# Substitutions in a minibinder for a DbpA-like RNA binding protein

The target was a DbpA-like RNA binding protein from Bacilli.

Target sequence: MQAPSEVDVGQGLDDFQRKINVGVELKKDRREQLNKQIMKLNFNGGKKKKFRAVDFVGTIAKLEGVTADDIGIITILDHATDVEILNGKGSLVLELMKNTTVKGKQLKVRRGNK

Starting binder sequence: SPEELDRRQNRLNRMIRPTKEEILEVEGMPNPPPREYRRLMRLLRILRMELREVIRRMFEAYAAQ

Co-folded model of the target and the binder:
């Protein structure tokens, strides 16, 4: 069953195989639930453009529906900045920051890798 | 100062990141050591509490400008 066709569920997958797949899905769901409250955002501006952690904190915590308690680790890199957004507010911050400047500069923002 | 707060945040990040990695490693073991797991979780909670205070102070410093 290593490379079943695109219709592998109709190819007589037995109860044992189905139980294994459900177990893997359940473990993945628990890890996703534990991490769903934290989303990392990536901004295309870092040290080379003189961005500081306080610049992101001050901007993000002033967004409607967001406070300083919703912000986690901030990593300022040479050309990018990663910001953890907590409490399930990552999508809210992501959308609002698409049209919000940091230090007067509009940065591209995307969901970052973990 | 904003610079001192940035240095504190960076120190906390350098401690939090490996702590999270150790927790994930312990969670993946067949028989996770429960005392080590609790120790790591307590450490992470403490580090996150300190980080929350630093972030709050960063916002206050920004607002005072």
């Amino acid at each position: 069953m290593q490379a079943p066709s695109e219709v592998d569920v109709g190819q007589g997958l037995d109860d044992f195989q189905r139980k294994i797949n459900v177990g893997v899905e359940l473990k993945k769901d628990r890890r996703e639930q534990l991490n769903k409250q934290i989303m990392k955002l990536n901004f295309n501006g870092g040290k080379k453009k003189k961005f500081r952690a306080v610049d992101f904190v001050g901007t993000i915590a002033k967004l409607e529906g967001v406070t300083a308690d919703d912000i986690g680790i901030i990593t300022i890199l040479d050309h990018a900045t990663d910001v953890e957004i907590l409490n399930g507010k990552g999508s809210l911050v992501l959308e609002l920051m698409k049209n919000t400047t940091v230090k007067g500069k509009q940065l591209k923002v995307r969901r970052g890798n973990k | 100062s904003p610079e001192e707060l940035d240095r504190r945040q960076n120190r906390l990040n350098r401690m939090i990141r490996p702590t999270k990695e150790e927790i994930l490693e312990v969670e993946g073991m067949p028989n996770p050591p429960p005392r080590e797991y609790r120790r790591l979780m307590r450490l992470l909670r403490i580090l996150r509490m300190e980080l929350r205070e630093v972030i709050r102070r960063m916002f206050e410093a920004y607002a005072a400008q």

All structures were computer models, and all effects on binding were predicted from them rather than measured.

1. The starting binder served as the reference, the design to beat, for a mutant combining Leu51Val and Met58Trp in its second helix. Leu51 had rested against the target's Gly72 and Ile73, and Met58 against Ala53, Val54 and Val57. With these substitutions, the binder's predicted hold on the target loosened greatly. The mutant could not be placed reliably, so its contacts were unknown. Tryptophan may have been too bulky, or valine too short and less suited to a helix, but their effects could not be separated.

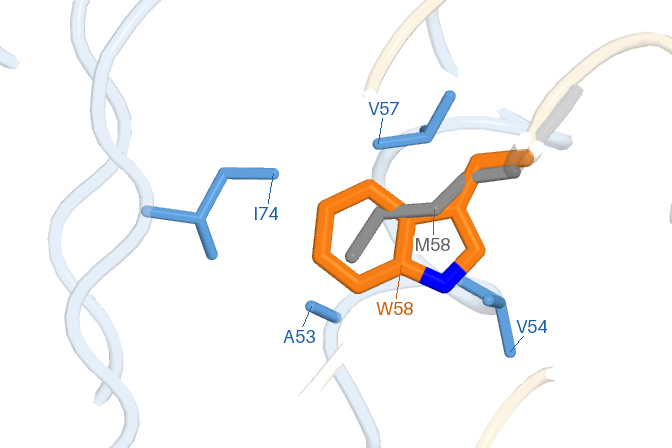
Met58Trp overlaid on the reference pose near target Ala53, Val54, Val57 and Ile74, with the old side chain gray, the new one orange and target residues blue. These views use one predicted model apiece and draw its polar contacts as dashes; the description keeps to bonds found in a majority of the models.

2. Leu24Asn replaced a leucine in the binder's first helix that only grazed the target's Arg31. In terms of predicted binding, it was an improvement, and the mutant became the reference. Asn24 formed a hydrogen bond with Arg31, suggesting that an amide oxygen suited the arginine better than a hydrocarbon did. The binder also shifted, bringing its Glu27, Asn31 and Pro32 against target Lys28, Gln17 and Val24, respectively, which may have added to the gain.

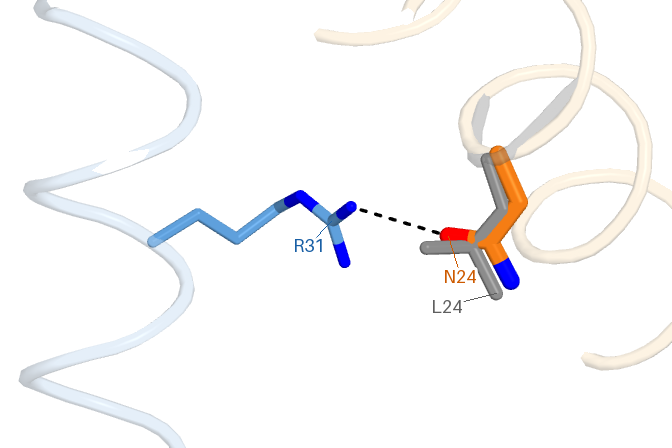
Leu24Asn beside target Arg31, with the earlier binder overlaid on the new pose.

3. Glu27Trp changed a first-helix residue that lay against the target's Lys28 and formed a salt bridge with its Arg31. Compared with the reference, the mutant showed a loss of predicted affinity. The binder moved, and the tryptophan met target Asp15, Phe16, Lys19, Leu26 and Lys27, with a backbone hydrogen bond to Lys19. Binder Pro32 and Tyr37 traded target Val24 for Phe16. The new contacts apparently did not make up for the salt bridge and the earlier packing.

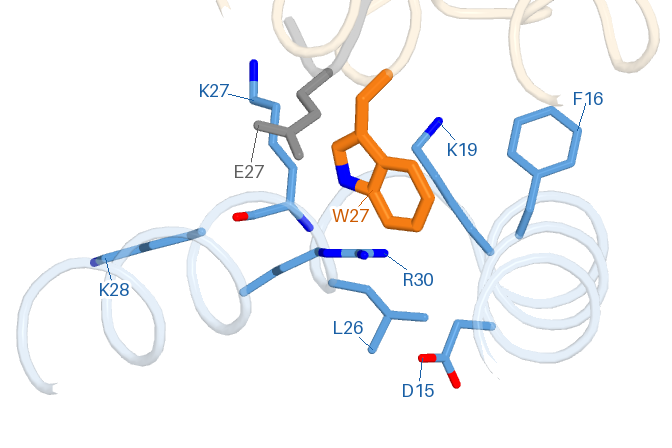
Glu27Trp with target Asp15, Phe16, Lys19, Leu26, Lys27, Lys28 and Arg30.

4. Glu27Ala trimmed the same glutamate, the partner of target Lys28 and Arg31, to a methyl group. With this substitution made, the binder was expected to bind worse. Alanine found no lasting contact, and binder Asn31, Pro32 and Pro34 lost their packing against target Gln17, Val24 and Ile20. Since a large and a small neutral replacement both fell short, the glutamate's charge probably mattered, perhaps also by keeping the neighboring loop in place.

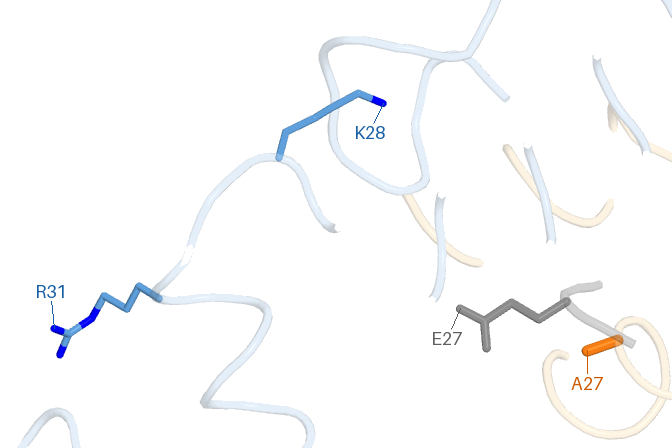
Glu27Ala with target Lys28 and Arg31.

5. Pro2Met and Leu51Ser came together. Pro2, at the start of the binder's first helix, had touched target Val54, while Leu51 had leaned on target Ile73. According to the prediction, the pair made the binder much worse at holding the target. Met2 still reached Val54, but Ser51 had no stable partner, and binder Gln9 lost its hydrogen bond and packing with target Ile74. Removing nonpolar cover from Ile73 was a plausible cause, though Pro2Met may have contributed.

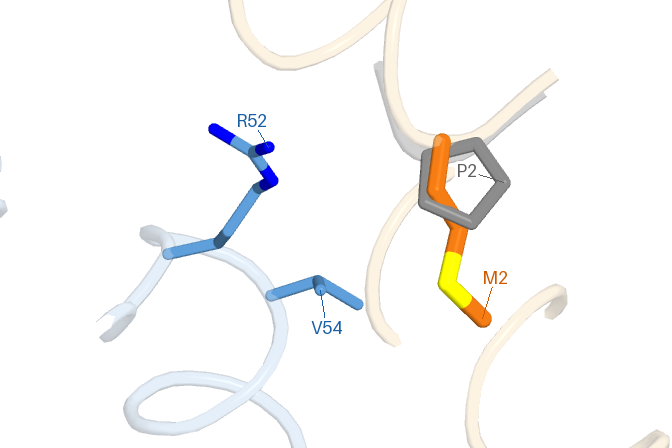
Pro2Met with target Arg52 and Val54.

6. Ile55Leu and Met58Glu altered neighboring turns of the second helix. Ile55 had nestled among target Val57, Ala68, Ile71 and Gly72, and Met58 had covered target Ala53, Val54 and Val57. With both substitutions, the modelled grip weakened sharply. Leu55 kept only Ile71 and Gly72, Glu58 lost Ala53, and binder Gln9 and Arg48 lost their interactions with target Ile74 and Glu84. Placing a charge on a nonpolar patch was probably costly, and leucine's different branching may also have spoiled the fit.

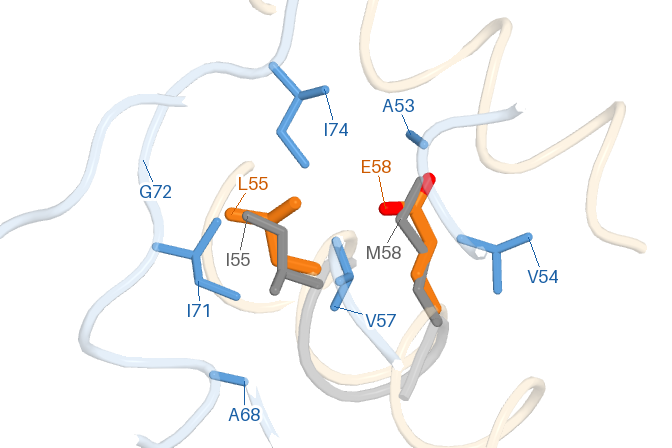
Ile55Leu and Met58Glu among target Ala53, Val54, Val57, Ala68, Ile71, Gly72 and Ile74.

7. Ile23Asp and Tyr37Glu put an acidic residue in each helix. Ile23 had lain against the target's Arg31, and Tyr37 against its Val24 and Lys27. For computed binding, this was a large step backward from the reference. No trustworthy pose emerged, so no contacts were available to explain the result. Acids might seem natural partners for arginine and lysine, but the original residues may have supplied nonpolar packing that the acids could not replace.

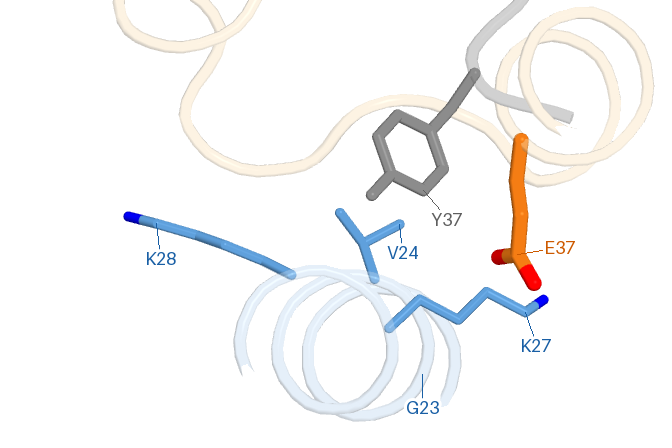
Tyr37Glu overlaid on the reference pose near target Gly23, Val24, Lys27 and Lys28.

8. Leu51Glu changed only the binder leucine that sat against target Ile73. Relative to the reference, the mutant lost predicted affinity. Glu51 still touched Ile73 and hydrogen-bonded to its backbone, and binder Arg52 gained a hydrogen bond to the backbone of target Ile71. However, the salt bridge between binder Arg48 and target Glu84 disappeared. That loss, along with the cost of stripping water from a carboxylate, may have outweighed the new bonds.

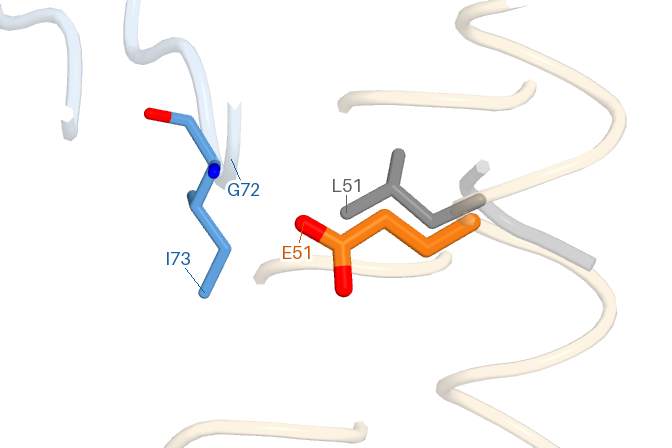
Leu51Glu with target Gly72 and Ile73.

9. Asn31Ser shortened a residue in the binder's loop that touched target Gln17 and hydrogen-bonded to target Asn21. With serine in place, the binder was expected to bind about equally well, and the reference was kept. Ser31 made only glancing contact with those residues, which suggested that the asparagine's interactions contributed little overall.

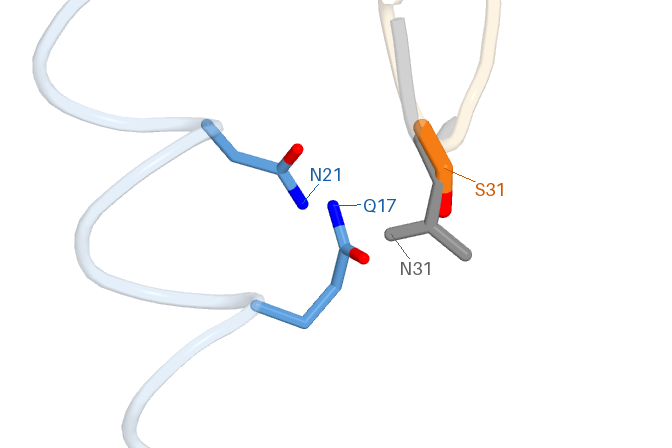
Asn31Ser with target Gln17 and Asn21.

10. Asp6Glu and Arg17Tyr both lay in the first helix, where Asp6 had just brushed target Ala53 and Arg17 had no consistent contact. The prediction indicated that the pair made the binder better at holding the target, and both entered the reference. Glu6 reached target Arg52 and Ala53, hydrogen-bonding to the Ala53 backbone, while Tyr17 settled on target Ile73 and hydrogen-bonded to Thr75. The longer acid and the hydroxyl-tipped ring each offered a plausible benefit, but neither was tested alone.

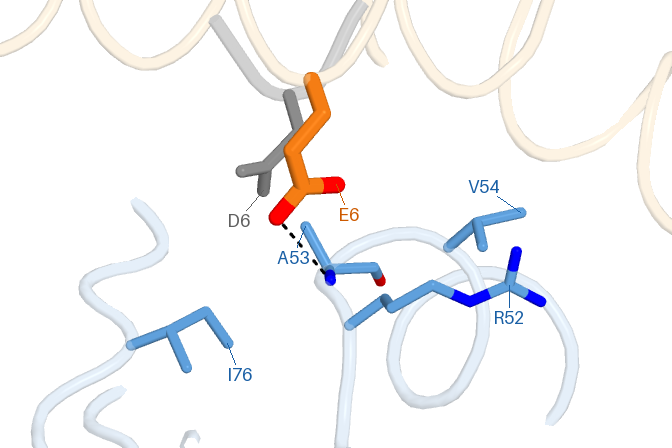
Asp6Glu with target Arg52, Ala53, Val54 and Ile76.

11. Pro32Glu was paired with a repeat of Leu51Glu. Pro32, in the binder's loop, had rested on target Val24, and Leu51 on target Ile73. With these substitutions, the predicted hold became far looser. Glu32 formed a salt bridge with target Lys27 and Glu51 stayed against Ile73, but the pose changed, and binder Pro34 and Tyr37 came away from target Ile20 and Val24. Leu51Glu had already been unfavorable alone, and disturbed packing around the loop probably deepened the loss.

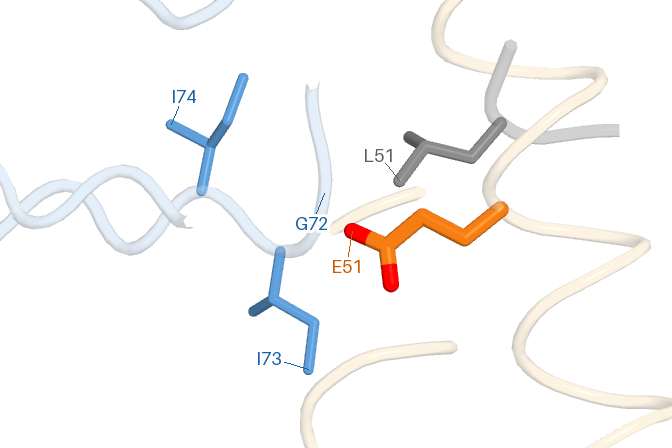
Leu51Glu with target Gly72, Ile73 and Ile74.

12. Ala63Asp added a charge near the end of the second helix, where alanine had no regular contact with the target. In terms of predicted binding, it was neither a gain nor a loss, and it was not carried forward. Asp63 formed a salt bridge with target Lys62, while binder Ile16 slipped off target Ile73. These changes may have cancelled, or the bridge may have been worth little, as is common for ion pairs exposed to water.

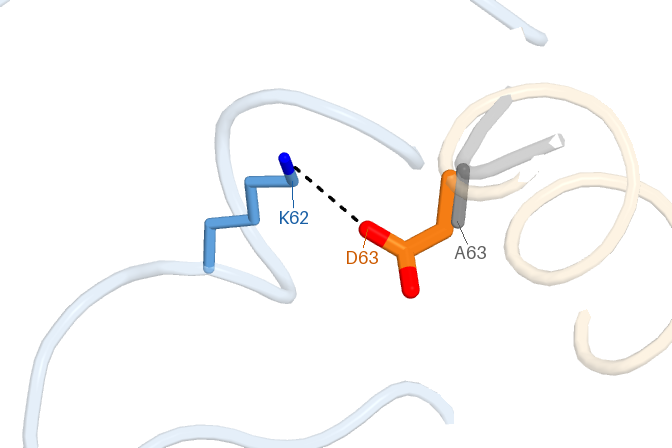
Ala63Asp with target Lys62.

13. Tyr62Trp enlarged a second-helix ring that lay across target Val54, Gly58 and Lys62. Compared with the reference, the mutant showed essentially no change in computed affinity, so tyrosine stayed. Trp62 retained Gly58 and Lys62 but not Val54. This surface seemed to accept either aromatic side chain without rewarding the larger one.

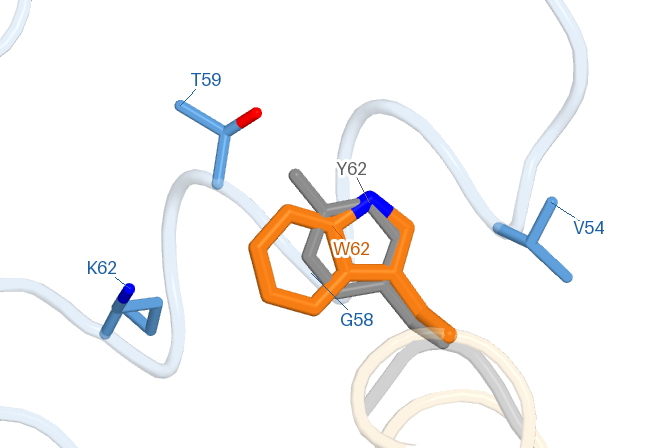
Tyr62Trp with target Val54, Gly58, Thr59 and Lys62.

14. Gln9Met replaced a first-helix glutamine that hydrogen-bonded to the backbone of target Ile74. Once this substitution was made, the binder was predicted to bind better, and the mutant became the reference. Met9 fitted against target Ala53 and Ile74. Binder Pro2 and Ile55 gained packing with target Val54 and Ile74, respectively, although binder Glu6 lost its packing with Ala53. A flexible nonpolar side chain apparently served this hydrophobic spot better than the hydrogen bond had.

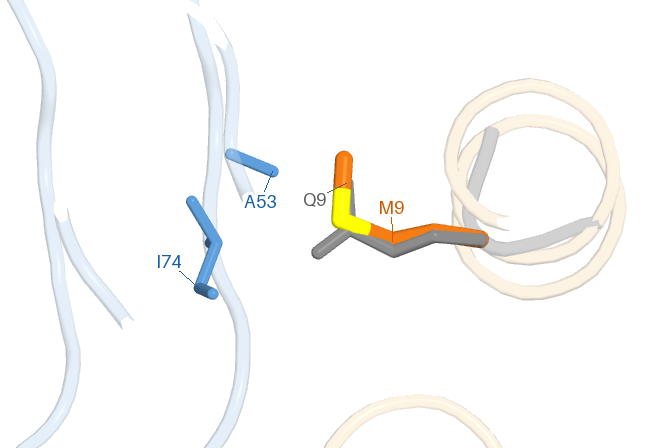
Gln9Met with target Ala53 and Ile74.

15. Pro30Arg and Phe59Leu changed the loop and the second helix. Pro30 had only skimmed target Asn21, whereas Phe59 had spanned target Gly58, Ala61 and Lys62. By the prediction, the pair left the binder worse at holding the target. Arg30 found no steady partner, Leu59 reached only Ala61, and binder Ile55 lost target Ala68 and Ile74. Losing the broad phenyl ring seemed the likelier cause, though an effect of the arginine could not be excluded.

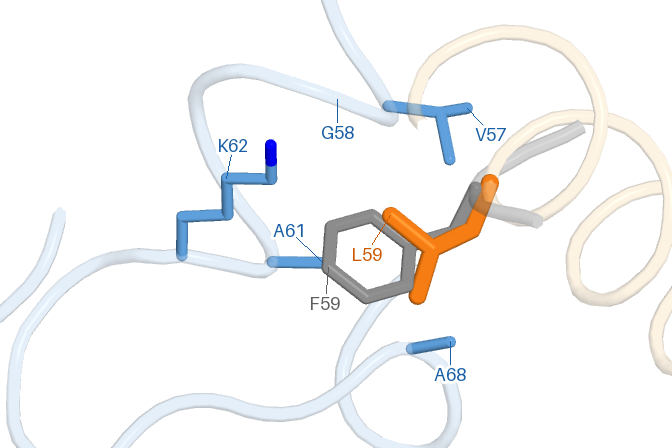
Phe59Leu with target Val57, Gly58, Ala61, Lys62 and Ala68.

16. Ile16Leu rearranged a first-helix side chain that made marginal contact with target Ile73. With leucine there, the modelled hold was about unchanged, and the reference stood. Leu16 sat more fully against Ile73, but binder Ile55 lost contact with target Ile74, so packing may simply have moved from one place to another.

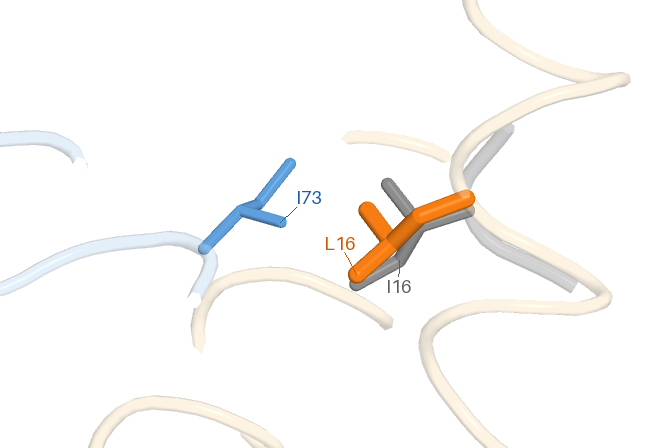
Ile16Leu with target Ile73.

17. Tyr62Trp was tried again, now in the binder carrying Met9, where Tyr62 still touched target Val54, Gly58 and Lys62. For predicted binding, it was neither an advance nor a setback, and it was not retained. This time tryptophan preserved all those contacts, and binder Arg38 came against target Lys27. The repeat supported the idea that tyrosine already supplied enough aromatic surface.

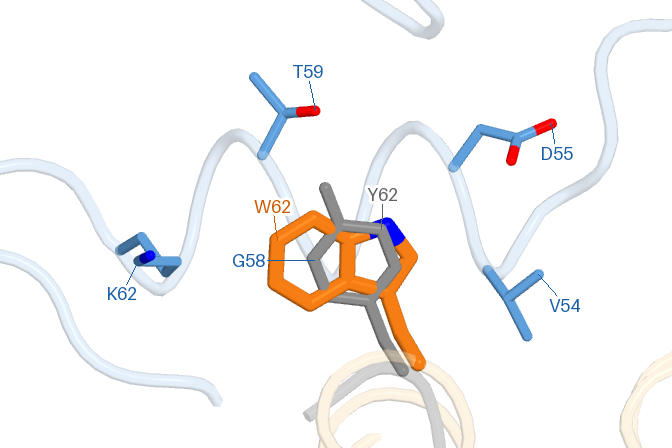
Tyr62Trp with target Val54, Asp55, Gly58, Thr59 and Lys62.

18. Pro30Gln replaced the loop proline that lay just within reach of target Asn21. Set against the reference, the mutant had about the same predicted affinity, and proline was kept. Gln30 touched Asn21 just as lightly, suggesting that this position was peripheral and did not require proline's rigidity.

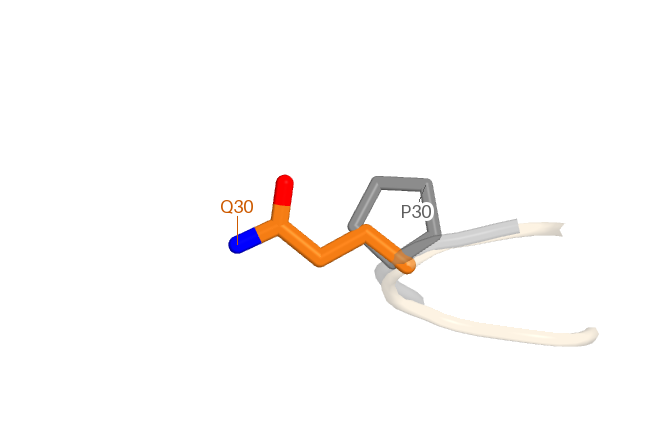
Pro30Gln, with no target residue near enough to be drawn.

The best design overall was mutant 14, which carried Asp6Glu, Gln9Met, Arg17Tyr and Leu24Asn, all in the first helix. It was predicted to bind far better than the starting binder, and its interface was modelled with confidence.

Final binder sequence: SPEELERRMNRLNRMIYPTKEEINEVEGMPNPPPREYRRLMRLLRILRMELREVIRRMFEAYAAQ

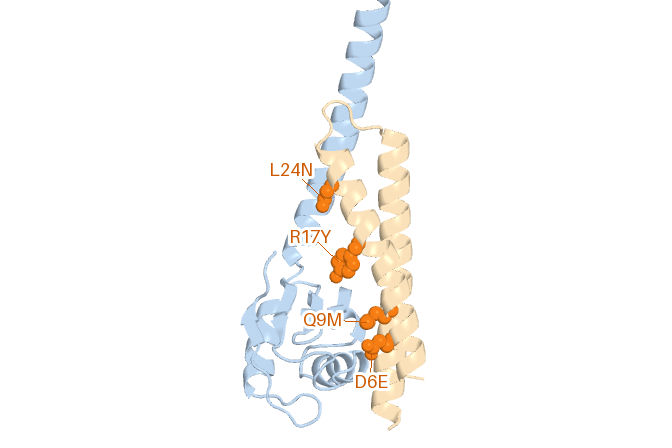
The final complex, with the target pale blue, the binder pale orange and the side chains that differ from the start shown as orange spheres.

The predictions favored a nonpolar face on the binder's second helix. Leu51 covered target Ile73, Ile55 fitted among target Val57, Ala68, Ile71, Gly72 and Ile74, and Met58 and Phe59 lay along the target helix from Ala53 to Lys62. Every mutant that altered these binder positions fared worse, although only Leu51 was changed alone. At binder position 62, tyrosine and tryptophan served about equally.

On the first helix, the predictions favored a mix of packing and well-placed polar groups: methionine at position 9 against target Ala53 and Ile74, and asparagine at 24 and glutamate at 27 facing target Arg31. Glutamate at 6 and tyrosine at 17 were favored as a pair, the former reaching the target's Ala53 backbone and the latter its Ile73 and Thr75. The final model also had salt bridges from binder Lys20 and Arg48 to target Glu84, and from binder Arg52 and Arg56 to target Asp69, though those binder residues were never varied.

The predictions argued against an acid at binder position 51 and against removing the one at 27. Less directly, combined substitutions cautioned against acids at 23, 32, 37 and 58, and against a smaller side chain at 59. An extra salt bridge at position 63 earned nothing evident. In these models, the target preferred a binder that kept its hydrophobic patches covered and added polar partners only where the existing packing survived.